Interviewer: The target is a bacterial GIY-YIG domain-containing protein: MAKRNIYKYDFKLGNKILHSGITNDMERREKEHQIGWPSGHIVQVGNRTTRKAAEDWEDSKHKTITPKQK

The starting nanobody is: EVQLVESGGGLVQPGRSLTLSCAASGFISEAYILGWYRQAPGKQRELVAAIYRTRTKYADSVKGRFTISRDNAKNSIYLQMNSLRPEDTALYYCARYRPLGRDYDEVWGQGTQVTVSS

In silico complex, binder last:
């Protein structure tokens, strides 16, 4: 069975979202981003999910083109 | 693509020191973070130390005992580990990634085992 152990998150500076990503460890990922942006913080988006579902969500956050509507 | 290879792990007694090395197959730009991570059995991988440009960061559990350094001429980073404790026992990895990168752009080594035991 596919594990639901992946967090989705936004990395924010104040109210501005600098980056959206996924991780299996929110505390570690926050420390990593803070190496480049010390005042940033991570905010979880929704519930934990499978790796595949998280990757799909992450891909949608990094696209420069709005998905086609049909 | 850059490859990373760790070395220097081993079995040591508590209180002793080890130096881990991470050799890169080529130059790594200062746009990347270089980090040391560790994973003990049954635990999640944790950041131990990282260097980004002139900035360093350490896990609270290793501050004052471990030092990360970089030698651009040798395409290498190092982790000097002093005053080793049994709880430092883990598989140690080095990694290269961008501050706001996605995980598919990360490069990881295979790991080197550090065991601290009497």
């Amino acid at each position: 069975m596919a594990k639901r152990n992946i967090y989705k998150y936004d990395f924010k500076l104040g109210n501005k979202i600098l980056h959206s990503g996924i991780t299996n460890d929110m505390e570690r990922r926050e420390k990593e981003h803070q190496i480049g942006w010390p005042s940033g913080h991570i905010v979880q988006v929704g519930n934990r999910t499978t790796r595949k579902a998280a990757e799909d969500w992450e891909d949608s956050k990094h696209k420069t083109i709005t998905p086609k509507q049909k | 693509e850059v490859q990373l290879v760790e070395s220097g792990g081993g079995l040591v007694q508590p209180g002793r020191s080890l130096t881990l090395s991470c050799a890169a197959s080529g130059f790594i730009s200062e746009a990347y973070i270089l980090g040391w991570y560790r994973q003990a059995p049954g635990k999640q991988r944790e950041l131990v130390a990282a260097i980004y440009r002139t900035r360093t960061k350490y896990a609270d559990s290793v501050k004052g005992r471990f030092t990360i350094s970089r030698d651009n001429a040798k395409n290498s980073i190092y982790l000097q580990m002093n005053s080793l404790r049994p709880e430092d026992t883990a598989l140690y990895y080095c990694a290269r990634y961008r501050p706001l990168g996605r995980d598919y752009d990360e490069v990881w080594g295979q790991g080197t085992q550090v065991t601290v035991s009497s």

Designer: All structures and outcomes here are computed predictions, not measurements.

Interviewer: Numbering sequentially along each chain, what does G101D in the binder's CDR3 do?

Designer: It scores below the start, our initial reference. Glycine only grazes target H19, and the aspartate variant has no reliable pose. There may be little room for a side chain.

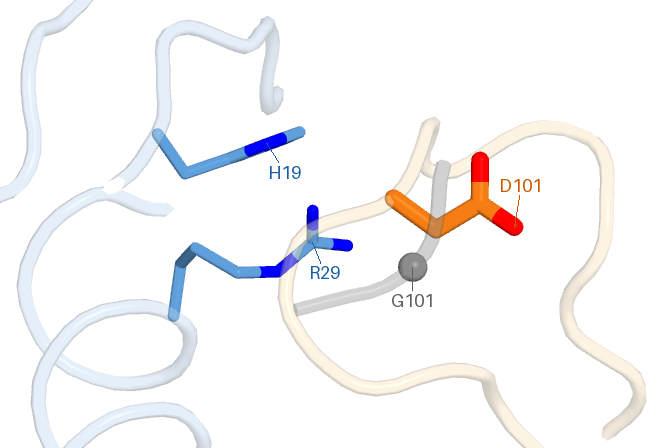
G101D near target H19 and R29, with the old side chain gray, the new orange and target residues blue. Here and below, any dashes link polar atoms that lie close in one sampled model; only those that persist from model to model count as bonds in the text.

Interviewer: And K57L, in CDR2?

Designer: That scores about level with the reference, so lysine stays. Leucine keeps the contact with target I35 and adds K31, while binder A50 loses I35, possibly an even trade.

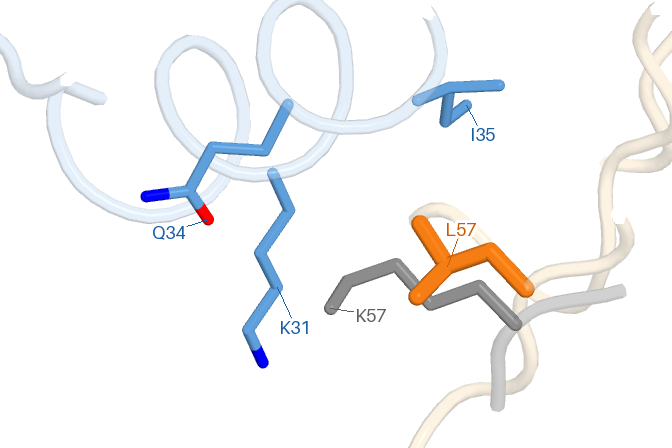
K57L beside target K31, Q34 and I35.

Interviewer: What about Y52M in the same loop?

Designer: It scores below the reference. Tyrosine rests against target I35 and G36, a surface that may suit a flat ring better than flexible methionine, though the variant's placement is uncertain.

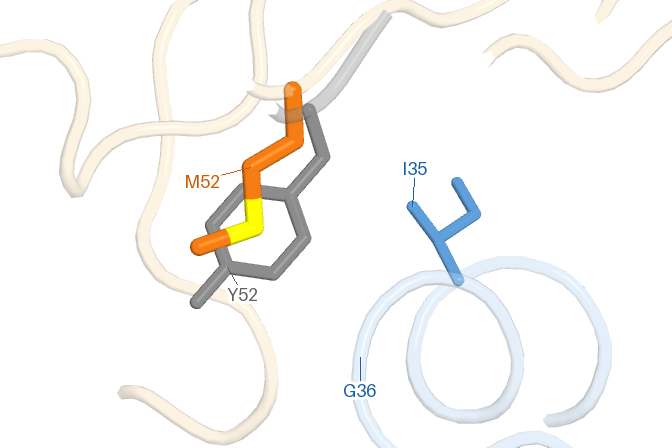
Y52M laid onto the earlier pose, with target I35 and G36.

Interviewer: How does R102L in CDR3 fare?

Designer: Below the reference. Arginine lies against target E58 and H62 and forms salt bridges with E58 and D59. Leucine cannot pair with those acids, a plausible cost, but no dependable pose confirms it.

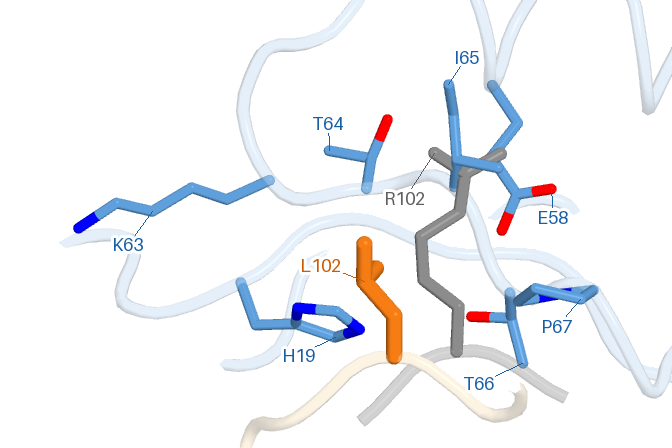
R102L with target residues including H19, E58 and K63.

Interviewer: Next door, D103E?

Designer: This scores far above the reference and replaces it. Aspartate pairs with target R51; glutamate instead pairs with R28, hydrogen-bonds to T23 and packs against T23 and R29. Its extra carbon seems to supply useful reach, outweighing the nearby negative charge of target E32. Meanwhile, binder K57 leaves target I35, and binder R102 loses its bridge to E58.

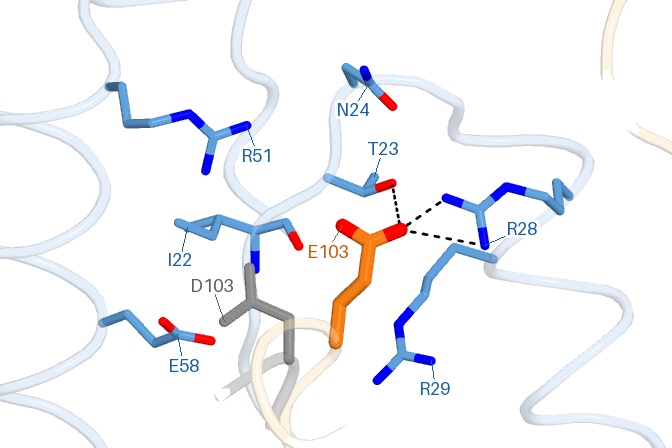
D103E among target T23, R28, R29 and R51.

Interviewer: With E103 carried forward, what does G101N do?

Designer: It scores far below the new reference. The glycine backbone now hydrogen-bonds to target H19 and R29. Asparagine, like aspartate, gives no trustworthy pose, suggesting a problem of size or backbone shape beyond charge.

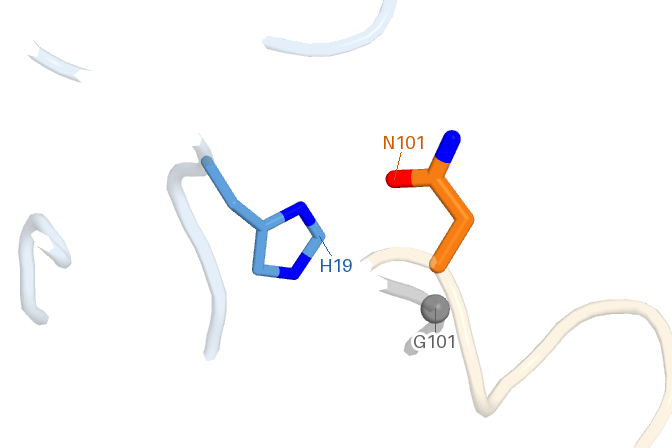
G101N beside target H19.

Interviewer: Suppose CDR3 takes P99A, R102Y and E103R together?

Designer: The trio scores far below the reference. It removes proline's packing against target W37 and the salt bridges to target D59 and R28. Reversing the charge near R28 looks unfavorable, but without a credible pose or separate mutations, blame is unclear.

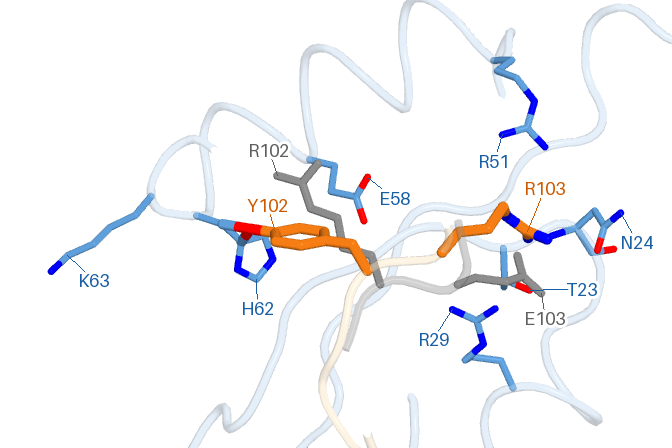
E103R and R102Y with target T23, R29, E58 and H62.

Interviewer: And E106P, further along CDR3?

Designer: It also scores far below. Glutamate pairs with target R29, despite sitting near E32. Proline makes no lasting contact, and binder Y97 loses its packing against target E32, so the rigid ring may distort the loop.

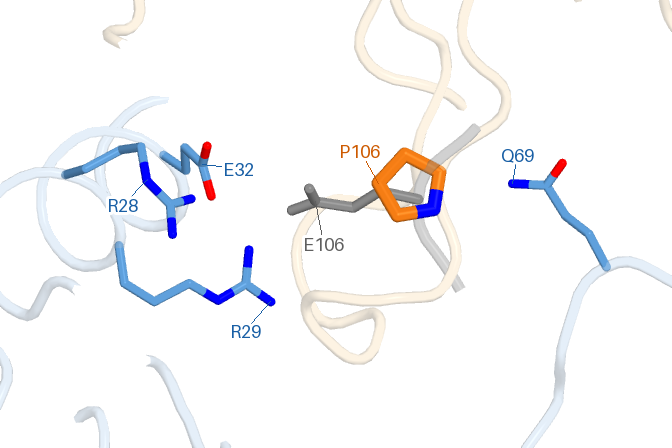
E106P near target R28, R29 and E32.

Interviewer: What does R102Y do alone?

Designer: This round scores below the reference. Tyrosine touches target H19, E58 and H62, and binder Y104 gains contacts with the latter two, but the bridge to target D59 disappears. Together with the leucine result, that suggests positive charge matters here.

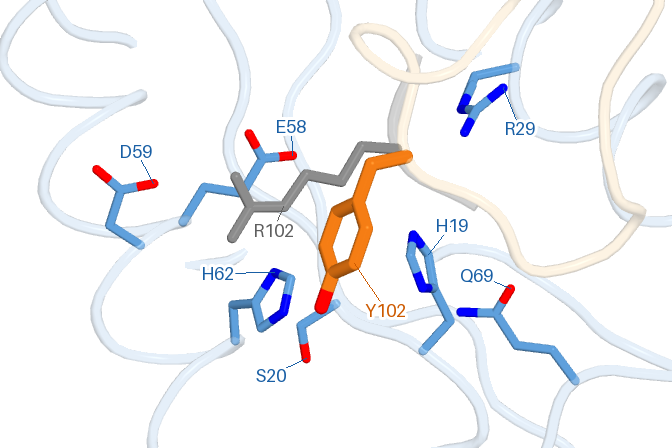
R102Y with target H19, E58, D59 and H62.

Interviewer: How about I33A in CDR1?

Designer: Alanine scores above the reference and is carried forward. Isoleucine presses against target I35, which alanine only brushes. However, binder R55 now packs against I35, and framework L47 meets target K31 and E32. Less bulk may let these residues settle onto the target helix.

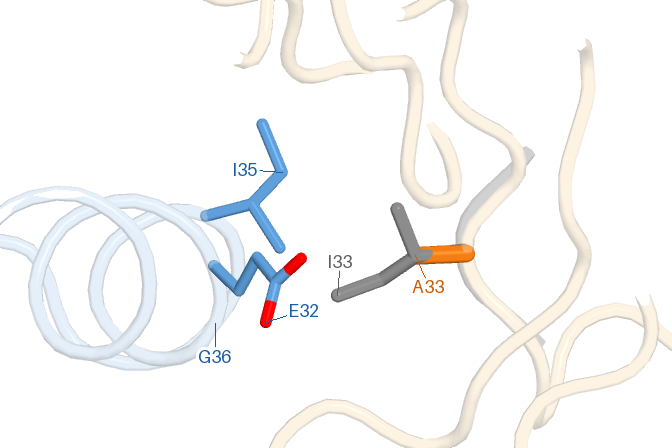
I33A beside target E32, I35 and G36.

Interviewer: What comes of Y52W in CDR2 with Y97W and E106P in CDR3?

Designer: They score below the reference. Both tryptophans retain most of the tyrosines' contacts, though W97 loses target I35. Proline trades the bridge to target R29 for packing against R28. The pose shifts, and framework Y37 and L47 lose target E32; no single mutation can be blamed.

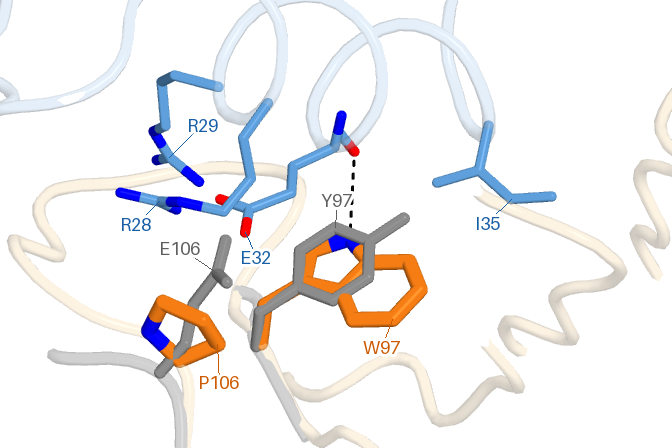
Y97W and E106P near target R28, R29, E32 and I35, with the old binder laid onto the new pose.

Interviewer: And P99S by itself?

Designer: Serine scores far below the reference, with no convincing pose. Proline nestles against target I35 and W37 while its backbone hydrogen-bonds to H33. It probably supplies both a nonpolar surface and a fixed loop shape, which serine lacks.

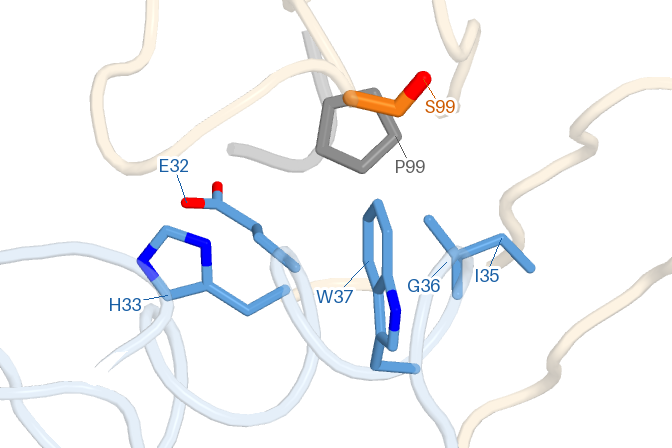
P99S laid onto the earlier pose, with target H33, I35 and W37.

Interviewer: What about R55L in CDR2 with Y104R and E106M in CDR3?

Designer: That combination scores above the reference and takes its place. Where tyrosine has no stable contact, R104 lies against target E55 and bridges to E58 and D59. Leucine gives up arginine's hydrogen bonds to the target backbone at I35 and G36. Methionine loses the bridge to target R29 but removes a negative charge near E32. The new charge pairs may drive the gain, though none of these mutations is isolated.

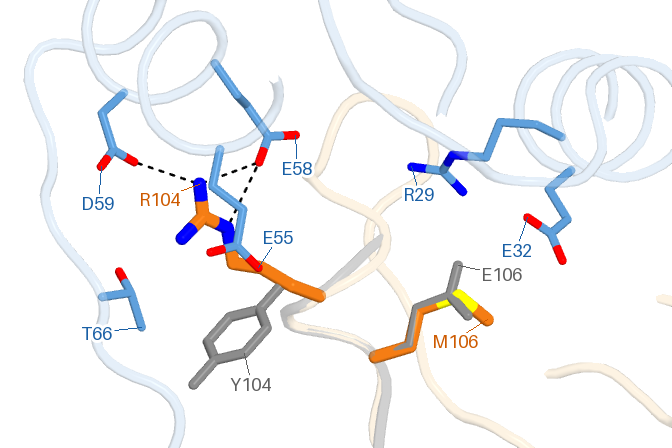
Y104R and E106M with target R29, E32, E55, E58 and D59.

Interviewer: From there, P99W, R102S and E103K?

Designer: Far below the reference, and the binder cannot be placed reliably. The proline against target W37 goes, along with two salt bridges, to target D59 and R28. Any of these losses could contribute.

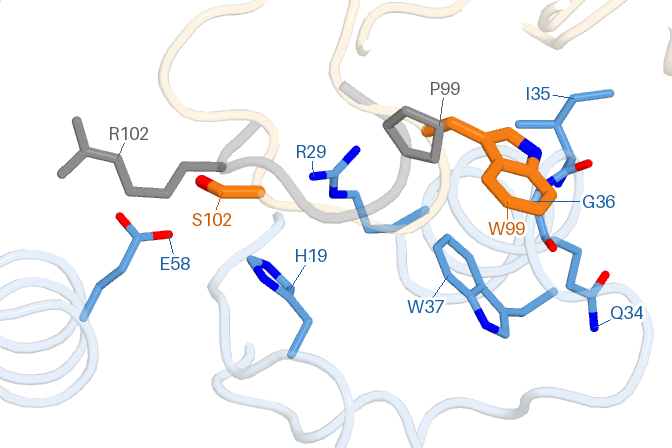
P99W and R102S laid onto the earlier pose, near target I35, W37 and E58.

Interviewer: How do Y97A, P99A and L100Q fare in CDR3?

Designer: They score far below the reference. The alanines give up packing against target E32, I35 and W37, plus hydrogen bonds to E32 and H33. Glutamine keeps leucine's contacts with target F11 and W37 and adds hydrogen bonds to H33, but loses L18. Those polar gains apparently cannot offset the combined losses.

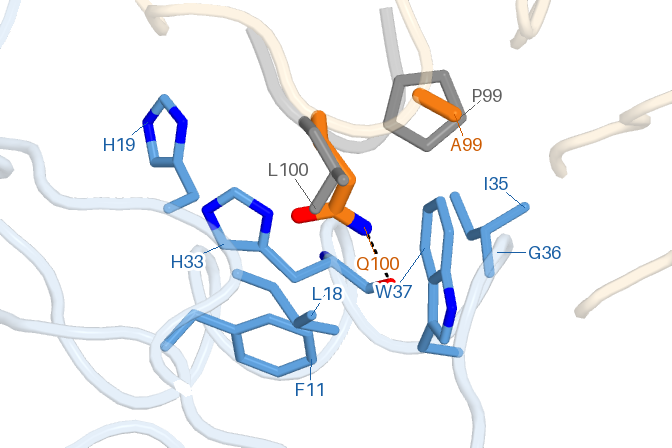
L100Q and P99A among target F11, L18, H33 and W37.

Interviewer: And a round with K57L, R104G and M106R?

Designer: It scores below the reference. Leucine adds contact with target I35, but was neutral alone earlier. Suspicion therefore falls on glycine, which drops the bridges to target E58 and D59, and on arginine, which pairs with target E32 but approaches positive R28 and R29.

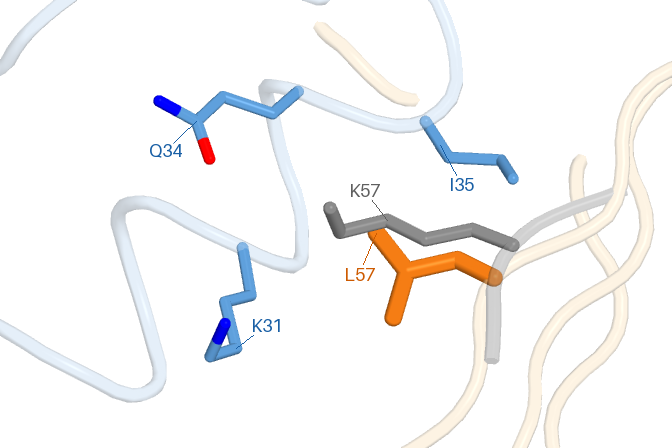
K57L near target K31, Q34 and I35.

Interviewer: What about K57F, Y97K and L100F?

Designer: Together they score far below the reference. F57 adds target I35, and F100 keeps leucine's packing but loses the backbone hydrogen bond to target H19. K97 loses target I35 and the bond to E32's backbone, and brings positive charge near R29. Lost bonds and repulsion may both matter.

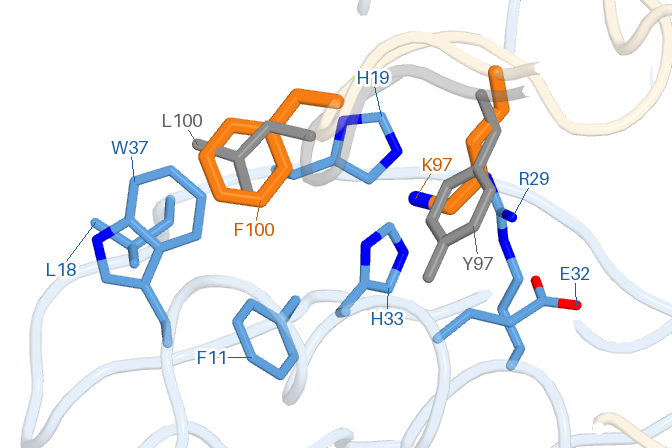
L100F and Y97K with target F11, H19, R29, E32 and W37.

Interviewer: Which design ranks best overall?

Designer: The one carrying I33A, R55L, D103E, Y104R and E106M, which scores far above the start and has a confidently predicted interface: EVQLVESGGGLVQPGRSLTLSCAASGFISEAYALGWYRQAPGKQRELVAAIYRTLTKYADSVKGRFTISRDNAKNSIYLQMNSLRPEDTALYYCARYRPLGRERDMVWGQGTQVTVSS

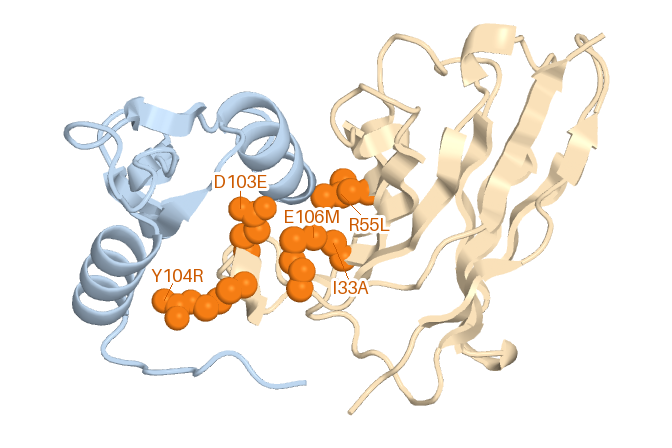
The final complex, with the target pale blue, the binder pale orange and side chains differing from the start as orange spheres.

Interviewer: So what does this target want from a binder?

Designer: The predictions favor a CDR3 matching two charged patches: glutamate at 103 reaching target T23, R28 and R29, and arginines at 102 and 104 facing target E58 and D59. Binder P99 and L100 cover the nonpolar surface around target W37 and, with G101, supply backbone hydrogen bonds. Along the target helix around E32 and I35, binder Y37, L47, A50, Y52 and Y97 provide packing, with a small residue preferred at 33. The predictions argue against replacing binder P99 or G101, losing the ring at 52, removing or reversing those matched charges, and putting proline at 106.